User: The target is a barstar (barnase inhibitor) domain-containing protein from Planctomycetota.

Target sequence: MLIRIDARRLTDAAGLHATLSEVLGFPAGYGKNLDALVDCLTHLDDPKAGMTKVHVLPGQVALLVIDHLTGKSAKEAAQVTALLDAVAFVNWRRLEKGQPPVLAVAYDHG

Starting nanobody, numbered sequentially: QVQLVESGGGSVQAGGSLRLSCAASGRPISTFQMAWFRQAPGKERENVAVIMRSSVLTYYAESVKGRFTISRDNAKNTVYLQMNSLKPEDTAVYYCAASSIVYNVVVRPGEVDYWGQGTQVTVSS

Here is the predicted structure of the unmutated complex.
Amino acid sequence: MLIRIDARRLTDAAGLHATLSEVLGFPAGYGKNLDALVDCLTHLDDPKAGMTKVHVLPGQVALLVIDHLTGKSAKEAAQVTALLDAVAFVNWRRLEKGQPPVLAVAYDHG
Amino acid sequence: QVQLVESGGGSVQAGGSLRLSCAASGRPISTFQMAWFRQAPGKERENVAVIMRSSVLTYYAESVKGRFTISRDNAKNTVYLQMNSLKPEDTAVYYCAASSIVYNVVVRPGEVDYWGQGTQVTVSS
């Protein structure tokens, strides 16, 4: 499963959450904060949780590809940092419960 | 280079509270995953709390969960550990640590880039 993230939209927290909500199909009432993001991503392999429209099969990983990353903006860096922290936290929480990781991140620095 | 200086350690009776501070200089702590470790006599240094760069996401060892709170103030370049309901088992030297590793929540000693000098916490019965 390959999911593309457009870094040109990662200018603030609103952009980060809107982008991820659109590409993964977060539910109405999504809280638009890092705790809510972690909660939604933790259930990517559980369609019945109703936390996303995009899912992976058990044991599969969703690959988040960050396109257009410049590495030149503090605002971009802050949002990419928040995303990377959330991904690490989701995978760690799952591994601590004996569940497989569910996310990986890929990006190219131009 | 980064220098980390802990303060706020001391002696307290069981059930008491202490607040540790870790003042950083050299580089902004906003670029680091910050952690507190402790080392009791005869034991290995253990990670007790982590605060990720985003400041919202935190980790606590089971032995301190619900009693300890890690926080940071990036404007003051300072990390804190609020320790409540202290027990004699919490007696240790507490170390502030900074790591540039971004993919691990639990910080292992080998992943630490900068250590503080440590501050003694002693909890008496």

All structures and binding outcomes here come from prediction, with nothing measured in an assay.

The binder's R53, in CDR2, touches the target's T81 and holds D85 through a salt bridge and a backbone hydrogen bond. What does R53K do?

Advisor: This variant is expected to be a weaker binder. Lysine keeps T81 and the backbone bond but loses the salt bridge, perhaps because arginine's broader charged tip reaches D85 more easily.

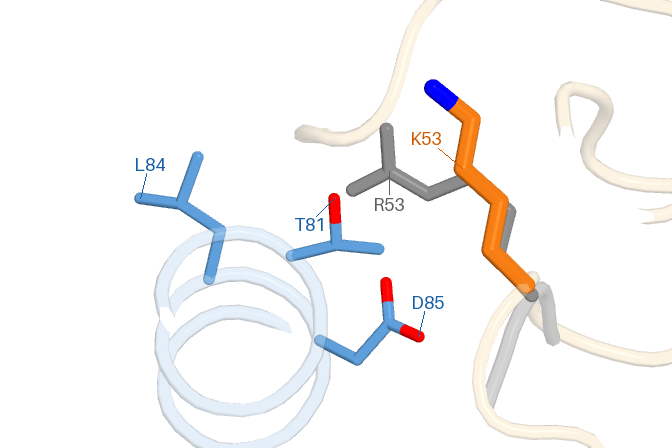
R53K near the target's T81 and D85, with the old side chain gray, the new one orange and target residues blue. Only one of the repeated predictions is pictured each time, with dashes for its possible hydrogen bonds; the description keeps to bonds found in a majority of the models.

User: L57, also in CDR2, rests against the target's V38, D85 and F89. What about L57W?

Advisor: The prediction is a weaker binder, so the starting design remains the parent. Tryptophan adds the target's L34 and A86 and a hydrogen bond to D35. Those gains don't explain the result, though the large ring may fit awkwardly.

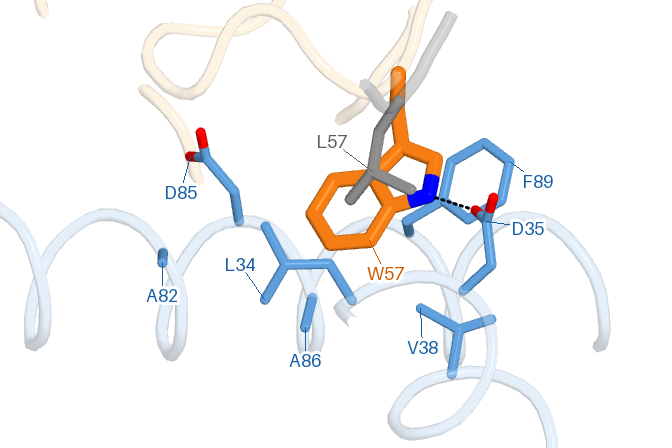
L57W with the target's L34, D35, V38 and F89.

User: In CDR3, Y103 grazes the target's A88, and N104 has no lasting contact. How do Y103L and N104T fare?

Advisor: Together they are expected to give a stronger binder, which becomes the parent. Leucine meets the target's L84 and V87, while T104 brushes A88 and the binder's V105 settles against it. Better hydrophobic packing may outweigh the loss of R53's salt bridge, but neither swap can be credited alone.

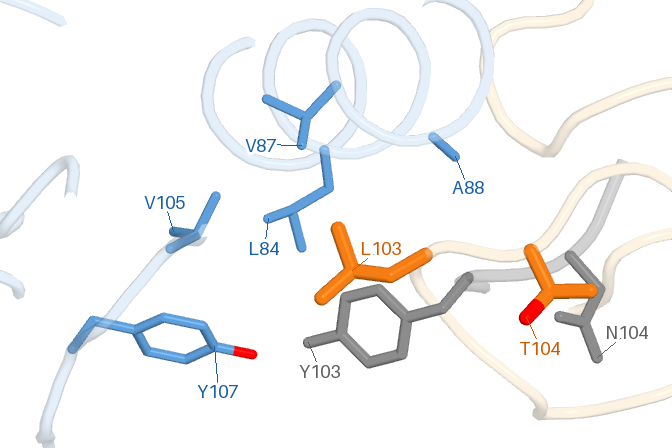
Y103L and N104T beside the target's L84, V87 and A88.

User: S54 in CDR2 lies against the target's D85, hydrogen bonding through both backbone and side chain. What happens with S54Y?

Advisor: A far weaker binder is expected, and the model finds no reliable way to dock it. Tyrosine probably cannot fit where serine's small hydroxyl meets D85.

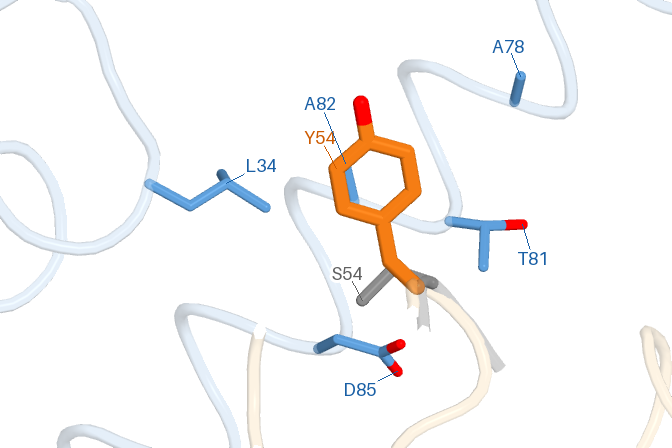
S54Y near the target's T81, A82 and D85.

User: The binder's L103 contacts the target's L84 and V87, and V106 contacts W92. What about L103P with V106W?

Advisor: This pair is expected to make a much weaker binder, with no trustworthy placement. Proline could distort CDR3, or tryptophan could crowd the target's W92.

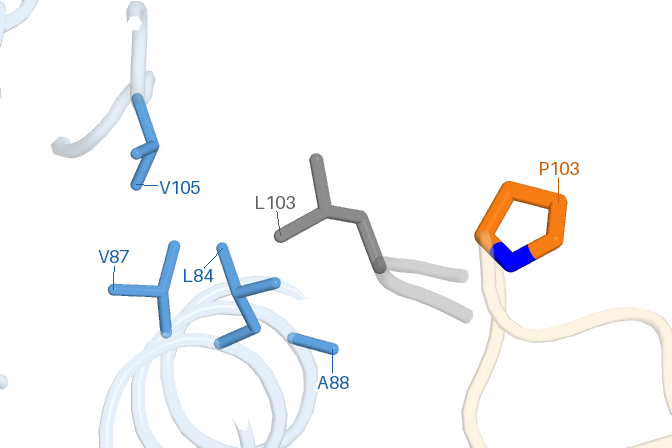
L103P near the target's L84, V87 and A88.

User: Back at S54 and its bonds to the target's D85, what does S54W do?

Advisor: It too is expected to be a far weaker binder, with no dependable docking. Both aromatic swaps suggest that this position needs a small side chain.

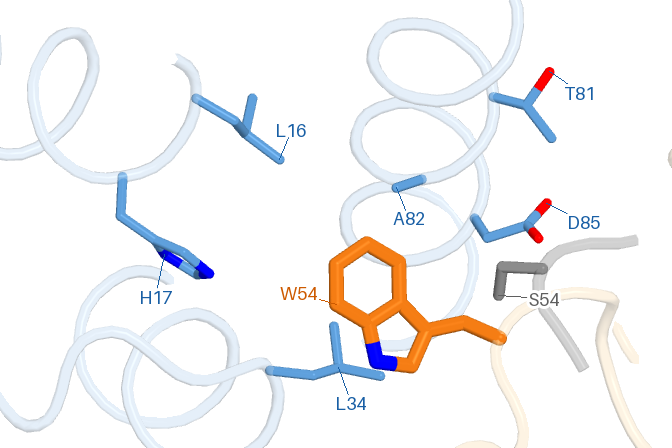
S54W near the target's L34, A82 and D85.

User: V107 in CDR3 has no lasting target contact. And V107T?

Advisor: The variant is expected to be a stronger binder and is the new parent. Threonine, about valine's size but with a hydroxyl, lies against the target's W92 and hydrogen bonds to it, which plausibly helps seat the loop. Elsewhere, R53 regains its salt bridge, M52 meets the target's F89 and L57 reaches L34, while L103 eases away from L84 and V87.

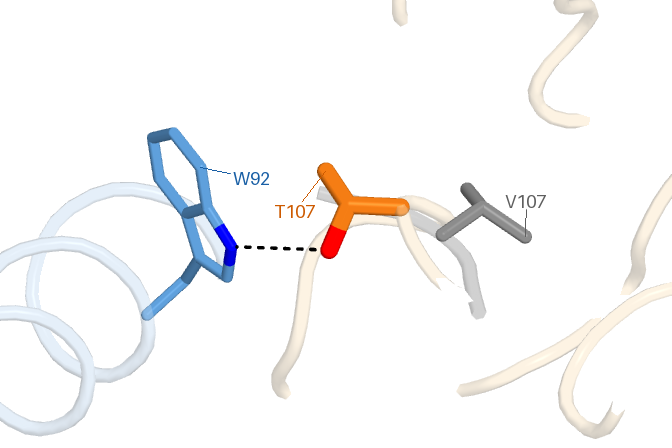
V107T beside the target's W92, with the old binder laid onto the new pose.

User: G110 in CDR3 also lacks a steady contact. What about G110S?

Advisor: Predicted binding is about the same, so the parent stays. Serine also sits clear of the target. T107's hydrogen bond disappears, suggesting that this bond is not the whole benefit of threonine.

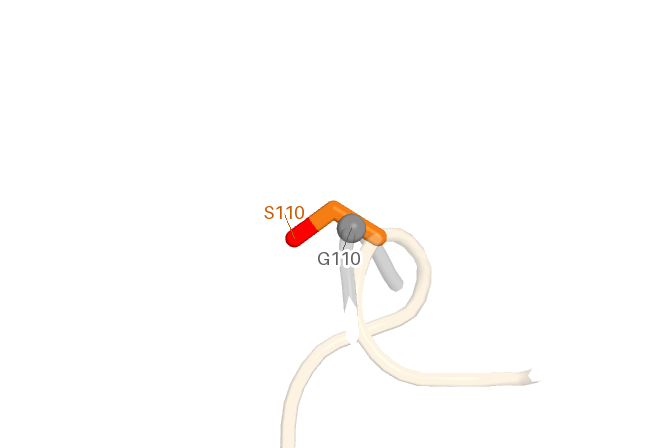
G110S, with no target residue close enough to draw.

User: L57 now touches the target's L34, D35, V38, D85, A86 and F89, while Y59 in CDR2 leans on W92. How do L57F and Y59F fare?

Advisor: They are expected to yield a weaker binder. F57 keeps all those partners except D35, F59 still meets W92, and S54 shifts from the target's A82 toward D85. A rigid ring at 57 or the missing hydroxyl at 59 could be responsible.

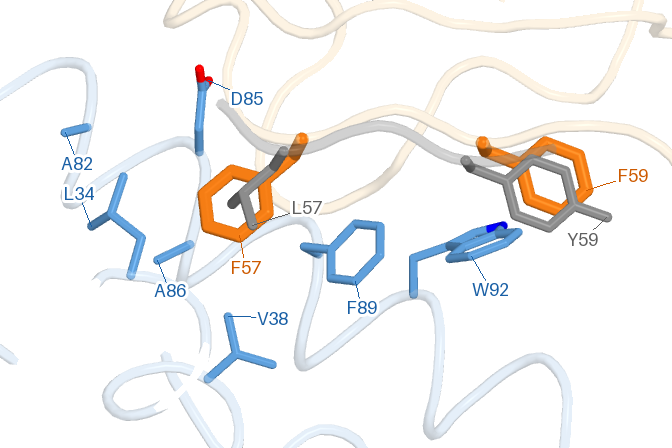
L57F and Y59F with the target's V38, F89 and W92.

User: In CDR3, V105 sits against the target's F89 and W92, and R108 forms a salt bridge with E96. What about V105E with R108Q?

Advisor: Expect a far weaker binder, which the model cannot place with confidence. Glutamate would put a charge against aromatic rings, and glutamine cannot form the salt bridge. Either might be costly.

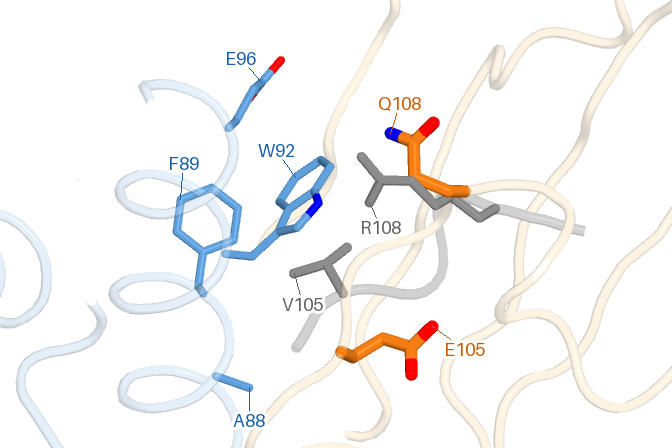
V105E and R108Q near the target's F89, W92 and E96.

User: L57 covers the target's patch around V38 and F89, and T104 skims A88 and W92. What if L57F comes with T104Y?

Advisor: That is expected to be a much weaker binder. F57 again loses D35, Y104 presses on W92, and T107's hydrogen bond goes. The earlier L57F variant suffers less, which casts suspicion on tyrosine's bulk without isolating it.

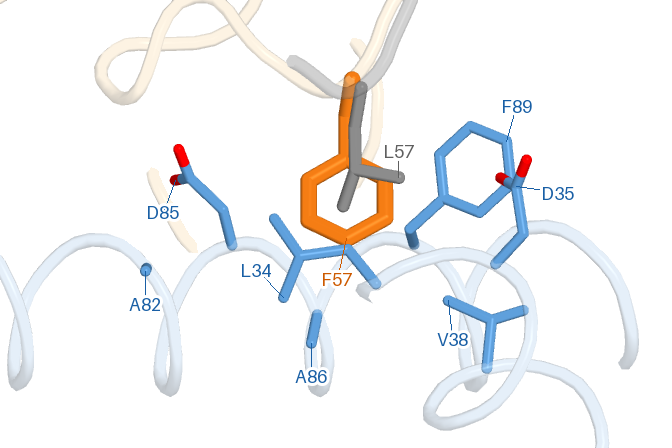
L57F with the target's L34, D35, V38 and F89.

User: M52 in CDR2 lies against the target's D85 and F89. What about M52T, plus T104A at that light contact with A88 and W92?

Advisor: A far weaker binder is predicted. T52 keeps both partners and adds a hydrogen bond to D85, while A104 only grazes A88. The contacts hardly explain so large a drop, though shorter side chains may leave gaps.

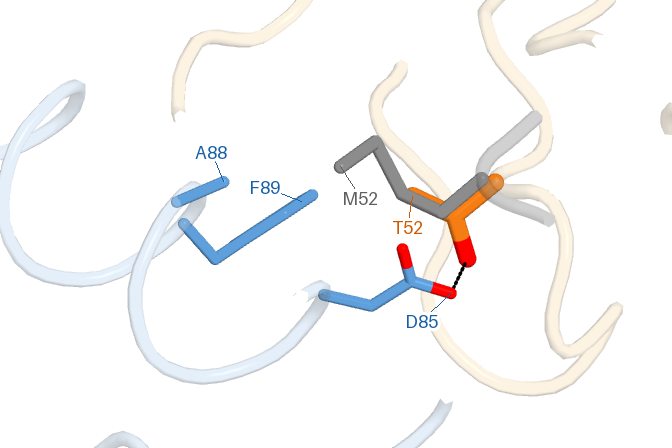
M52T with the target's D85, A88 and F89.

User: L57 has its broad contact, and L103 just brushes the target's V87, A88 and N91. How about L57I with L103Y?

Advisor: No real change in binding is expected, and the parent is kept. Isoleucine loses the target's L34, D35 and V38, tyrosine only skims A88, and T107's hydrogen bond drops out. The contacts don't explain why this costs so little.

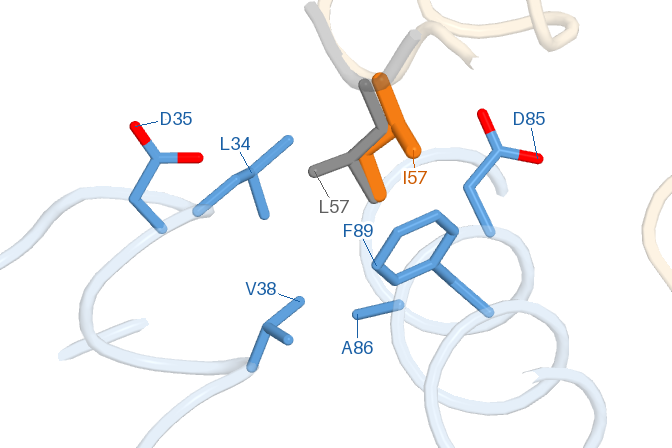
L57I with the target's V38, D85, A86 and F89.

User: L103 and T104 both touch lightly around the target's A88. What do L103F and T104N do?

Advisor: This variant is expected to be about as strong a binder as the parent, which stays. F103 grazes the target's A88 and N91, and N104 grazes A88 and W92. Such marginal contacts may leave room for some variety.

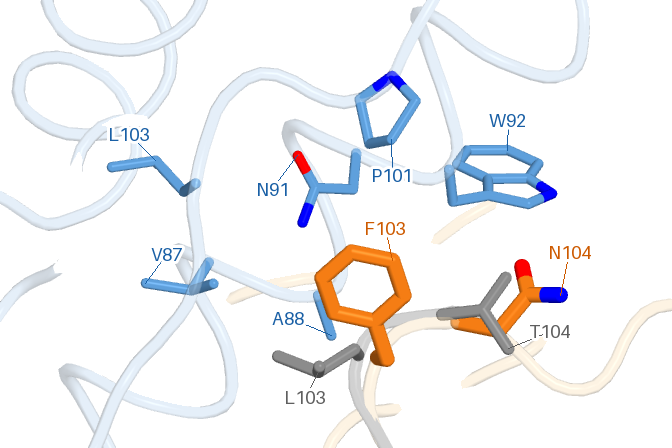
L103F and T104N near the target's A88, N91 and W92.

User: At those same lightly touching positions, what about L103I with T104N?

Advisor: Here a weaker binder is expected, although the light contacts match the parent's. Only position 103 differs from the previous variant, so isoleucine appears less suitable than phenylalanine, perhaps because branching near the backbone strains the loop.

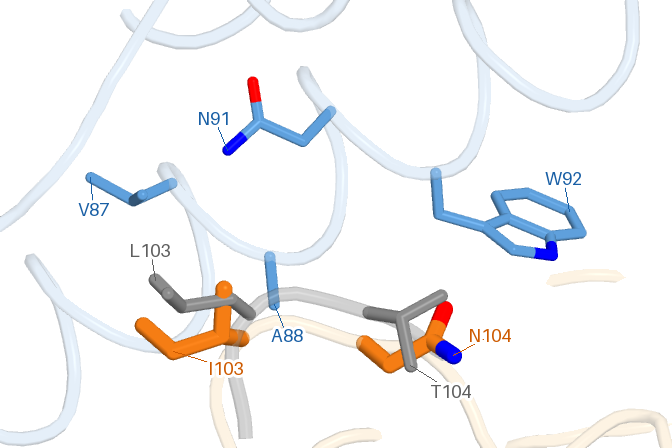
L103I and T104N near the target's V87, A88, N91 and W92.

User: Y59 and T107 both contact the target's W92, with T107 also hydrogen bonding. What about Y59S with T107I?

Advisor: The pair is expected to make a weaker binder. S59 still touches W92, but I107 has no steady contact, like the original valine. M52 loses the target's F89 and L57 loses L34 and A86, while L103 regains L84 and V87. This roughly reverses the shift seen with V107T, pointing to the lost hydroxyl at 107, though Y59S may contribute.

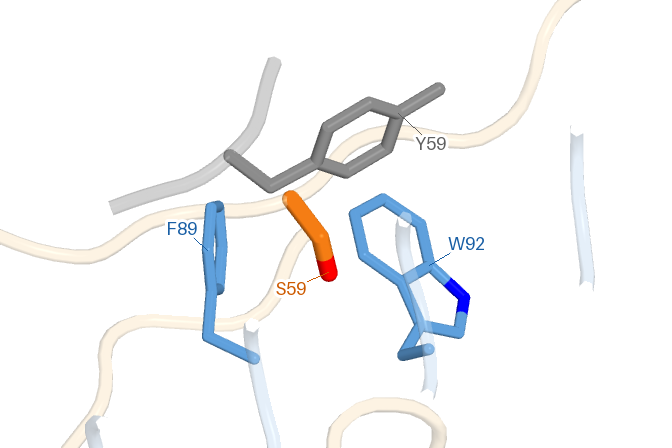
Y59S with the target's F89 and W92.

User: Which design comes out best, and what does this target want?

Advisor: The best carries Y103L, N104T and V107T, and is expected to be a far stronger binder than the start, with a confidently modelled interface.

Its sequence: QVQLVESGGGSVQAGGSLRLSCAASGRPISTFQMAWFRQAPGKERENVAVIMRSSVLTYYAESVKGRFTISRDNAKNTVYLQMNSLKPEDTAVYYCAASSIVLTVVTRPGEVDYWGQGTQVTVSS

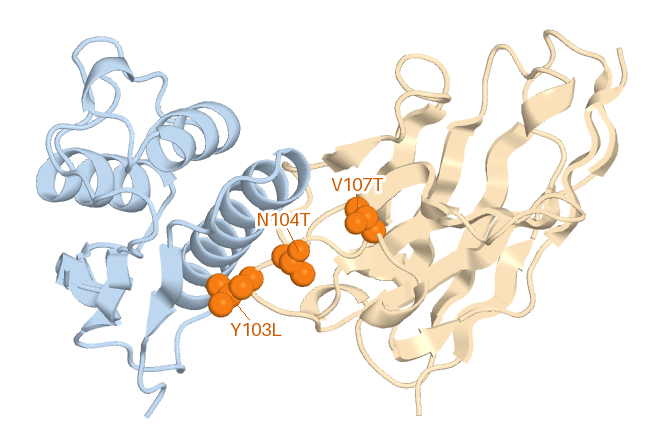
The final complex, with the target pale blue, the binder pale orange and the changed side chains as orange spheres.

The predictions favor a binder that grips the target's helical face at both D85 and the F89–W92 patch. Around D85, they favor the binder's arginine at 53, a small hydrogen-bonding serine at 54, and nonpolar, non-aromatic side chains such as M52 and L57, which also reach F89. Around W92, they favor keeping Y59 and hydrophobic V105, with a small hydroxyl-bearing threonine at 107 and positively charged R108 facing the target's E96. The support for 52, 59, 105 and 108 comes from contacts and paired swaps only. Positions 103, 104 and 110 accept some variety.

The predictions argue against aromatic rings at 54, tryptophan at 57 and lysine at 53. With less certainty, they also disfavor proline or isoleucine at 103, bulk at 104 or 106, and negative charge at 105.